The binder in this run covers a face built from β-strands and their adjoining loops, where aromatic and aliphatic side chains lie among charged ones. That surface belongs to a membrane-bound protein from Bastillevirus, and the sequence may be just one domain of it.

Target: MNGIADLSKLEGYDELHKSVTVATFRDSSDPIRMEVALFEVVDGEAFVELFSKDEKDGDVVSIVLDEGKVDELIEALQKAKKLKEELYYVY

The binder is a 114-residue nanobody, numbered sequentially rather than by an antibody scheme, and every substitution is made in it.

Starting design: QVQLVETGGGLVQPGGSLRLSCTASGFISGSSYMTWYRQAPGKQRELVAVILIAYGLANYTDSVRGRFTISRDNTKNMVYLQMNSLKPEDTAVYYCNVGRGESWGQGTQVTVSS

Backbone model:
Amino acid sequence: MNGIADLSKLEGYDELHKSVTVATFRDSSDPIRMEVALFEVVDGEAFVELFSKDEKDGDVVSIVLDEGKVDELIEALQKAKKLKEELYYVY
Amino acid sequence: QVQLVETGGGLVQPGGSLRLSCTASGFISGSSYMTWYRQAPGKQRELVAVILIAYGLANYTDSVRGRFTISRDNTKNMVYLQMNSLKPEDTAVYYCNVGRGESWGQGTQVTVSS
Repeated sequence: MNGIADLSKLEGYDELHKSVTVATFRDSSDPIRMEVALFEVVDGEAFVELFSKDEKDGDVVSIVLDEGKVDELIEALQKAKKLKEELYYVY
Repeated sequence: QVQLVETGGGLVQPGGSLRLSCTASGFISGSSYMTWYRQAPGKQRELVAVILIAYGLANYTDSVRGRFTISRDNTKNMVYLQMNSLKPEDTAVYYCNVGRGESWGQGTQVTVSS
């Protein structure tokens, strides 16, 4: 028995890639597109993918995160956000 | 820029075997995945097999499970698809890609016919 629900039931499912794009980040003037996605691999198990593409030259970076690395990244982003906010209040 | 080259296709009788090869460049492969897709005449392209590069974990679409094996050369950005017990419905152009591929190679034709 797989521990993950069928991705095909989620809004935005991409049948070709067996994935769901969760978020897309881009500036309209910046040729870099970044995405966070879920994709299905083994026995219905899904993984988080960090994806970026330079739309100008087609260079791609794809990083697959296991569950522990997802949590670490969330914590790191929250810490970075907090430190950035504190810089405005120093002095 | 991602560049993909597929080789190893051919004409084979039902029950035969072929081994496809894929090379990918312009992509950092150490923590991503590589995939094989196929497109039969008049049909949409479909995922066939996937392998997570770092973990060596593989999965397959149901129609090929037990007959096809995806594998990787540990020293290169190369991926293979060993296709055994081939059936006429496996006839297609086979493509490889890395991650969620948006650029495609020319593919390699596999034809299974008596």

All structures and binding effects here are computed, so read them as informed guesses, not measurements.

## Trial 1

I28F + S31L + L52N adds hydrophobic bulk to CDR1 and makes a CDR2 leucine polar. The old residues have no assignable contacts, because the model cannot place the starting design with confidence. This combination is predicted to worsen binding. The variant is also unplaced, so no contacts explain the result, and the start remains the current lead.

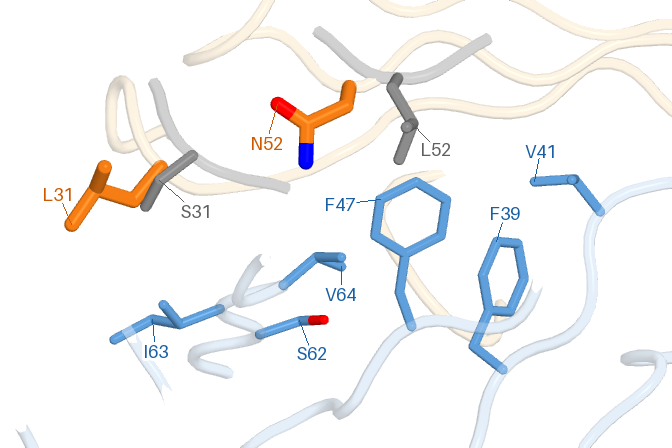
L52N and S31L near target Phe39, Phe47 and Val64, with old side chains gray, new ones orange and target residues blue. Each close-up shows one of several predicted models, with close polar atoms joined by dashes; only those that persist from model to model count as bonds in the text.

## Trial 2

G30S + Y33E + G101D changes CDR1 and CDR3, again with no known contacts to lose. With these substitutions, the binder is predicted to grip better, and it becomes the current lead.

A pose now emerges. Asp101 forms a salt bridge with target Lys53 and packs against target Phe51 and Val60. Glu33 rests on target Phe39, though uncomfortably near the like charge of target Glu49, while Ser30 makes no steady contact. The salt bridge is a plausible anchor, but its contribution is not isolated.

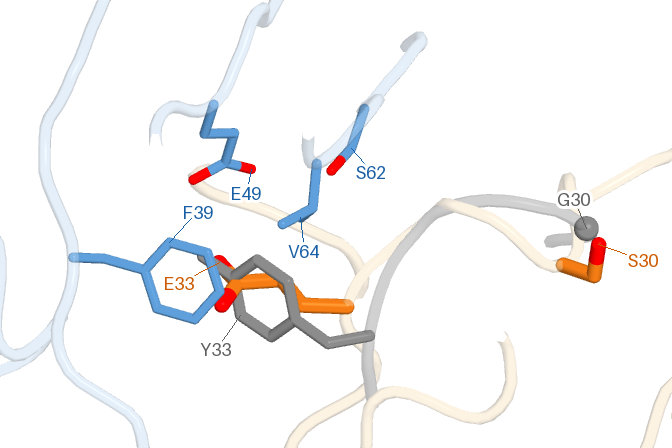
Y33E and G30S with target Phe39, Glu49, Ser62 and Val64.

## Trial 3

S31V + E33W + Y55L alters three contacting residues. Ser31 makes a backbone-to-backbone hydrogen bond with target Val64, and Glu33 lies on target Phe39. Tyr55 packs against target Phe47, Val64 and Asp66, hydrogen-bonding to the backbone of the last two.

The modelled interaction loses strength against the current lead, and the pose becomes uncertain. Tryptophan may be too large, or leucine a poor replacement for the ring.

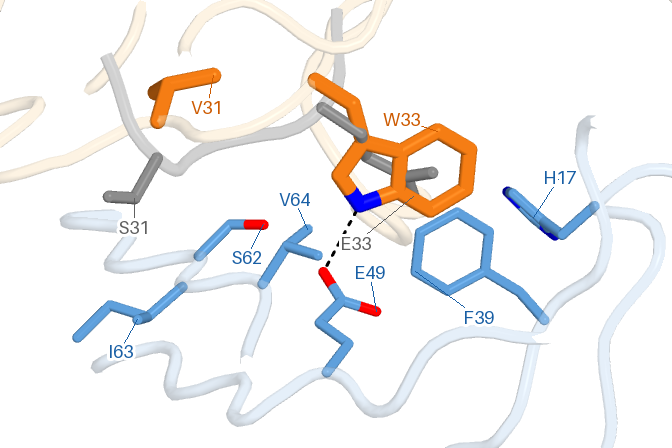
E33W and S31V with target Phe39, Glu49 and Val64.

## Trial 4

S31G + D101P replaces the serine paired with target Val64 and the aspartate bridging to target Lys53. The variant is predicted to be a worse binder than the current lead, and it has no reliable placement. Proline cannot make the salt bridge and constrains CDR3, while glycine may loosen CDR1.

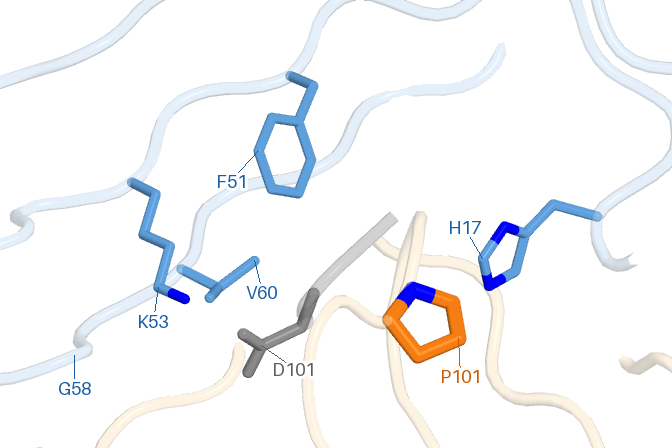
D101P with target Phe51, Lys53 and Val60.

## Trial 5

Next comes S32L + L52K + N59V. Ser32 touches target Ser62 and hydrogen-bonds to its backbone. Leu52 sits among target Phe39, Val41, Phe47 and Val64, and Asn59 contacts target Val41 and Val42, bonding to the former's backbone.

Per the model, binding moves sharply downward, leaving no dependable pose. A lysine in that hydrophobic patch is the obvious suspect, although two polar side chains disappear as well.

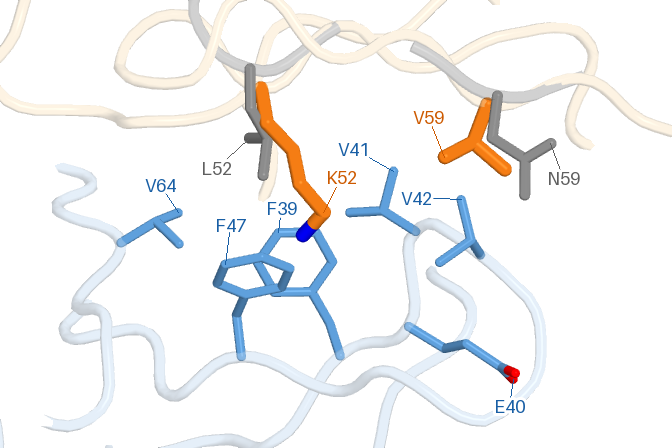
L52K and N59V, laid onto the earlier design's pose, with target Phe39, Val41, Val42 and Phe47.

## Trial 6

L52F + V98I enlarges Leu52, in the patch around target Phe39, and Val98, which rests on target Val60. The pair is expected to weaken binding, and the model no longer settles on a pose. Both residues stay hydrophobic, so crowding at one or both sites is a reasonable guess.

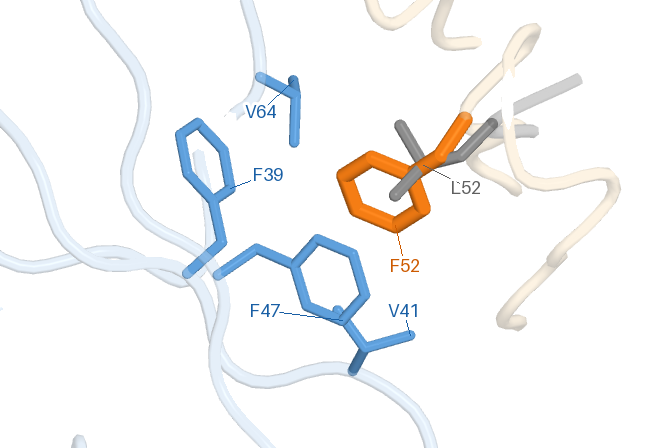
L52F with target Phe39, Val41, Phe47 and Val64.

## Trial 7

L52I + Y55L + D101L changes both CDR2 residues that share target Phe47 and Val64, plus the partner of target Lys53. With this set, the binder's predicted grip is worse and its position unclear. Losing the ring or the salt bridge seems likelier to matter than exchanging leucine for its isomer.

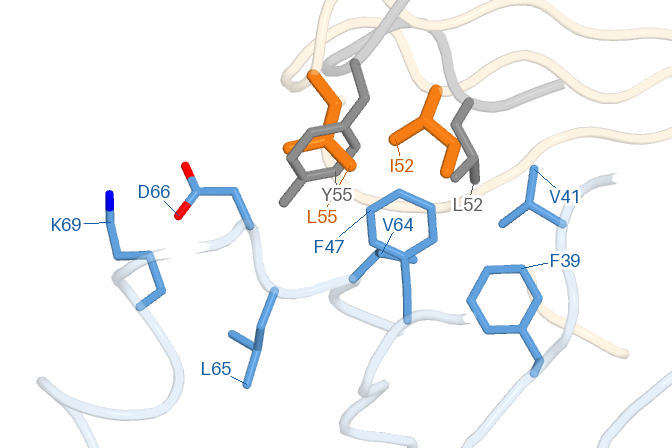
Y55L and L52I with target Phe39, Phe47, Val64 and Asp66.

## Trial 8

S31Y + E102D puts a ring on the residue paired with target Val64 and shortens a glutamate that only grazes target Lys53. The computed interaction is weaker than the current lead's, without a trustworthy pose. Tyrosine may fit poorly against the target strand, or aspartate may lack reach; the contacts do not decide it.

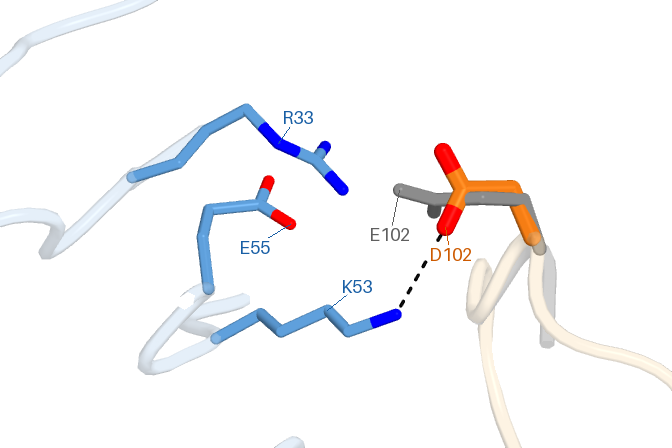
E102D with target Arg33, Lys53 and Glu55.

## Trial 9

L52P + L57G replaces Leu52, in the hydrophobic patch, and Leu57, which leans on target Phe47. The variant is predicted to be a far worse binder than the current lead and cannot be placed convincingly. Both substitutions remove hydrophobic surface, and together they probably reshape CDR2.

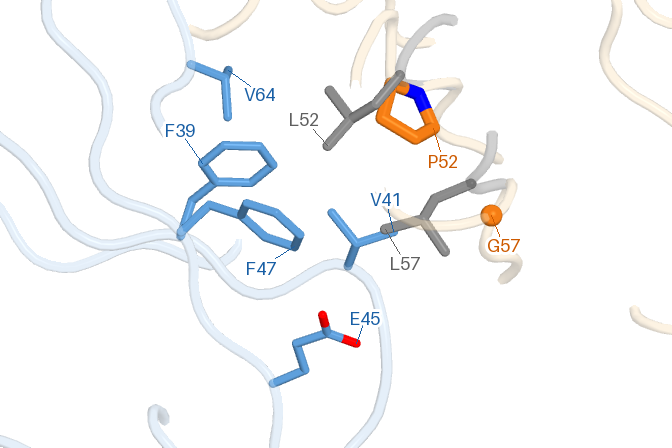
L52P and L57G, laid onto the earlier design's pose, with target Phe39, Val41 and Phe47.

## Trial 10

E33I + Y55R + R100W changes Glu33 on target Phe39, Tyr55 on target Phe47, and the well-connected Arg100. That arginine hydrogen-bonds to target Ser19 and Thr21, forms a salt bridge with target Glu35, and packs against target Ala37, Glu49 and Phe51.

Modelled binding falls steeply, and the pose is lost. Tryptophan could hardly reproduce the arginine's polar network, though the other substitutions may share the blame.

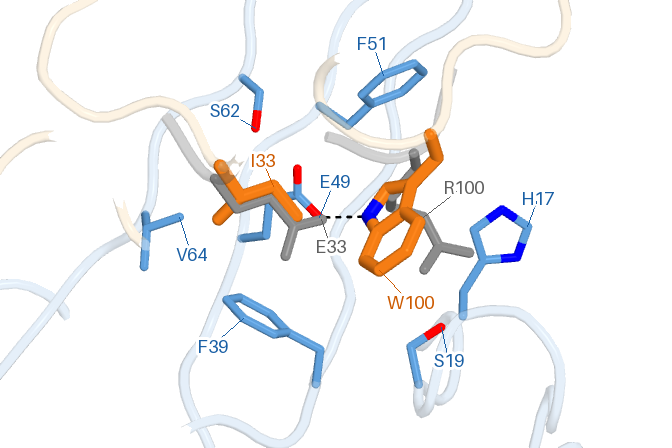
R100W and E33I with target Ser19, Phe39, Glu49 and Phe51.

## Trial 11

S32D + E33Y + L52I changes Ser32 beside target Ser62, Glu33 near target Phe39 and Glu49, and Leu52 in the hydrophobic patch. This combination is predicted to improve binding and becomes the current lead.

Asp32 pairs backbone to backbone with target Ser62 and packs on target Val64. The restored Tyr33 covers target Phe39, Glu49 and Val64, while Ile52 keeps the leucine's contacts except target Val41. Ser31 shifts its hydrogen bond from target Val64 to Ser62, and Arg100 gains target His17, although Gln1 and Asn59 lose hydrogen bonds. Relieving the repulsion with target Glu49 probably helps, but tyrosine is not sufficient, since the start had it too.

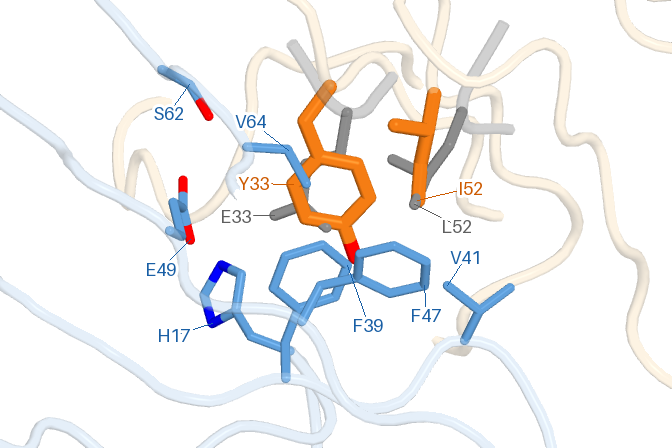
L52I and E33Y with target Phe39, Phe47, Glu49 and Val64.

## Trial 12

A54N + G99S replaces Ala54, which has no steady target contact, and Gly99, which brushes target His17, Glu49 and Ser62. With this pair, the binder is predicted to grip far worse, and no clear pose survives. Such light contacts do not explain the drop; a change in loop shape is one possibility.

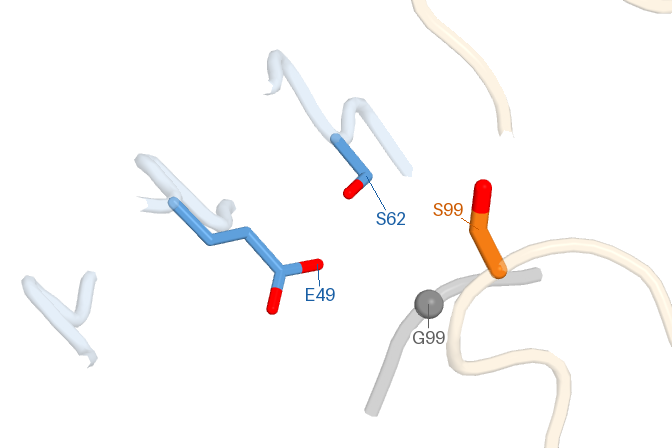
G99S with target Glu49 and Ser62.

## Trial 13

S31N + Y55K changes Ser31, hydrogen-bonded to the backbone of target Ser62, and Tyr55, which now spans target Phe47, Val64, Leu65 and Asp66. The predicted interaction keeps about the strength of the current lead, which stays in place.

Asn31 preserves the hydrogen bond. Lys55 still touches target Phe47 and gains a salt bridge with target Asp66, perhaps offsetting the lost packing and backbone hydrogen bonds.

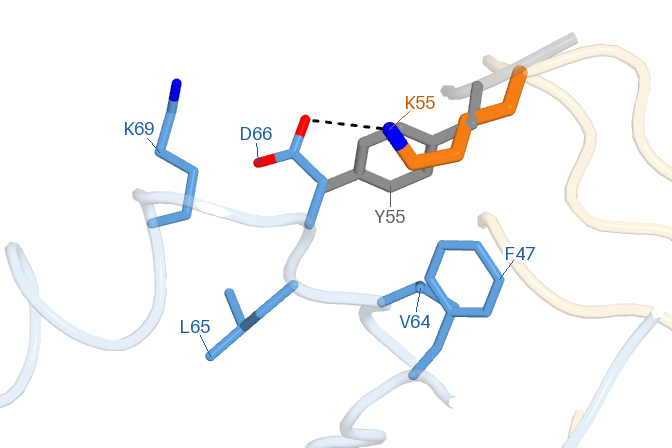
Y55K with target Phe47, Val64, Leu65 and Asp66.

## Trial 14

S31I + L57I + D101N changes Ser31 at target Ser62, Leu57 on target Phe47, and Asp101, which contacts target His17, Phe51, Lys53 and Val60. The variant is computed to be a worse binder than the current lead.

Here the pose holds. Ile31 only skims the target, Ile57 adds target Val42, and Asn101 retains just target Val60. Nearby, Val98 and Arg100 lose target Val60 and His17, respectively. The missing salt bridge and loosened CDR3 probably outweigh new contacts from Val2 and Ser30.

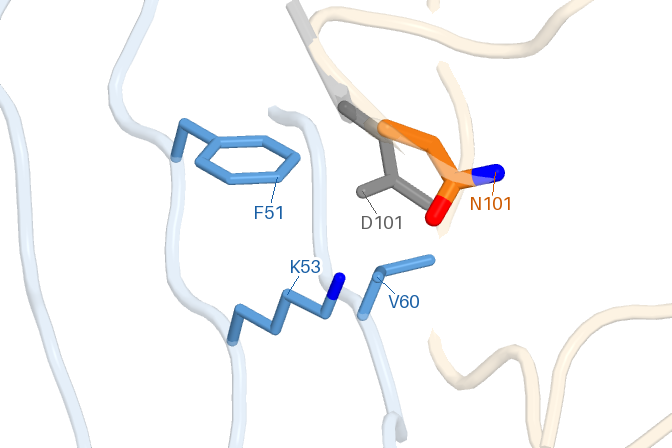
D101N with target Phe51, Lys53 and Val60.

## Trial 15

V50G + Y55F trims Val50, which scarcely reaches target Val41, and removes the hydroxyl from Tyr55, whose hydrogen bonds go to the backbone of target Val64 and Asp66. Per the model, binding moves upward, making this the current lead.

Phe55 packs on target Phe47, Val64 and Asp66 without those bonds, so they appear dispensable. Gly50 makes little contact but may let the framework approach: binder Leu47 now meets target Val42, and binder Tyr37 hydrogen-bonds to the backbone of target Leu16. Tyr33 trades target Val64 for Val41.

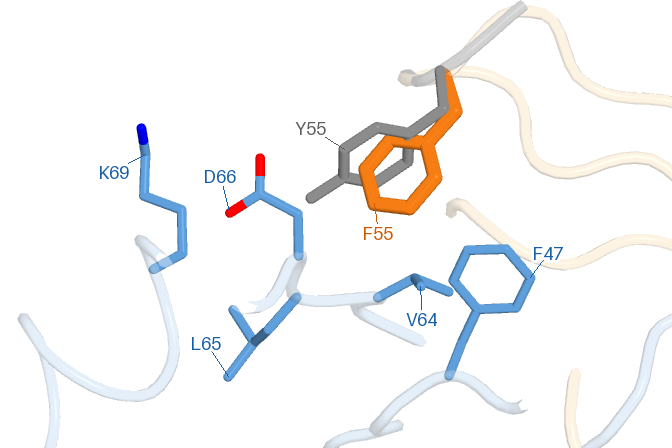
Y55F with target Phe47, Val64, Leu65 and Asp66.

## Trial 16

M34H + G99S replaces Met34, which has no steady target contact, and Gly99, lightly touching target His17, Glu49, Phe51 and Ser62. The pair is predicted to improve binding and takes over as the current lead.

His34 likewise has no steady contact, but Ser99 hydrogen-bonds to target Glu49 and packs on target Phe51. Arg100 gains a salt bridge with target Glu49 while losing its hydrogen bond to target Ser19, and Asp101 leaves target Phe51. Better pairing of that glutamate may explain the gain. The drop in trial 12 therefore probably reflects A54N or the different background.

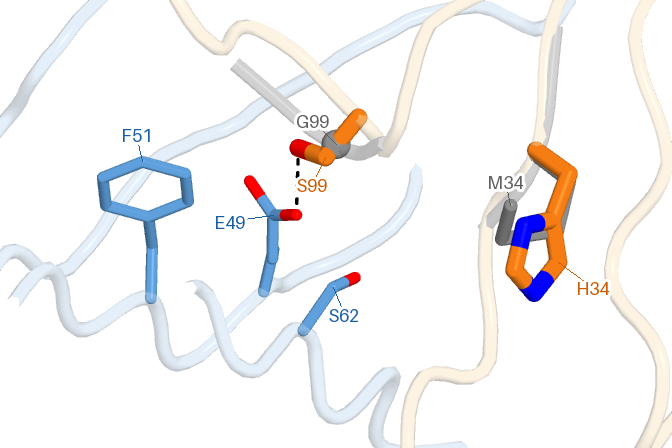
G99S and M34H with target Glu49, Phe51 and Ser62.

## What the target wants

The best design overall comes from trial 16 and carries G30S + S32D + M34H + V50G + L52I + Y55F + G99S + G101D. It is predicted to bind far better than the start, with moderate confidence in the interface.

Final design: QVQLVETGGGLVQPGGSLRLSCTASGFISSSDYHTWYRQAPGKQRELVAGIIIAFGLANYTDSVRGRFTISRDNTKNMVYLQMNSLKPEDTAVYYCNVSRDESWGQGTQVTVSS

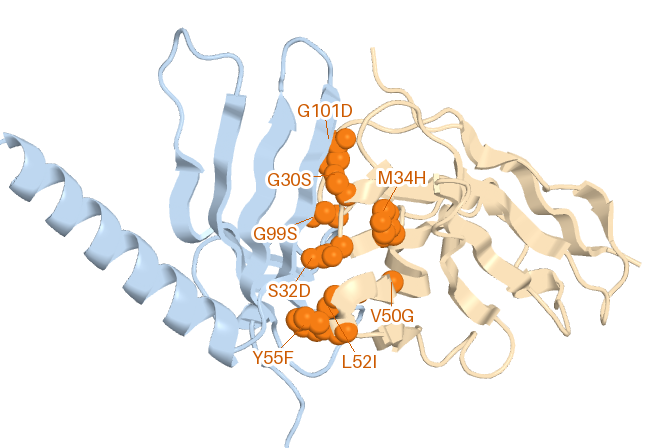
The whole final complex, target pale blue and binder pale orange, with side chains that differ from the start as orange spheres.

The predictions favor hydrophobic cover for target Phe39, Val41, Phe47 and Val64, supplied by binder Tyr33, Ile52, Phe55 and Leu57. Binder position 52 suits a branched aliphatic residue. Position 55 suits an aromatic ring, although lysine appears tolerable beside target Asp66.

Along the target strand from Val60 to Val64, they favor hydrogen bonding from small polar residues at binder positions 31 and 32. In CDR3 they favor complementary polarity: Ser99 and Arg100 for target Glu49, Arg100 also for target Glu35, and Asp101 and Glu102 for target Lys53, with Glu102 also reaching target Arg33.

Since no substitution was tested alone, the cautions are inferences. The predictions argue against hydrophobic residues at binder position 31, an acid at 33, and polar, aromatic or proline residues at 52. They also discourage leucine at 55 and removing the charge from Arg100 or Asp101.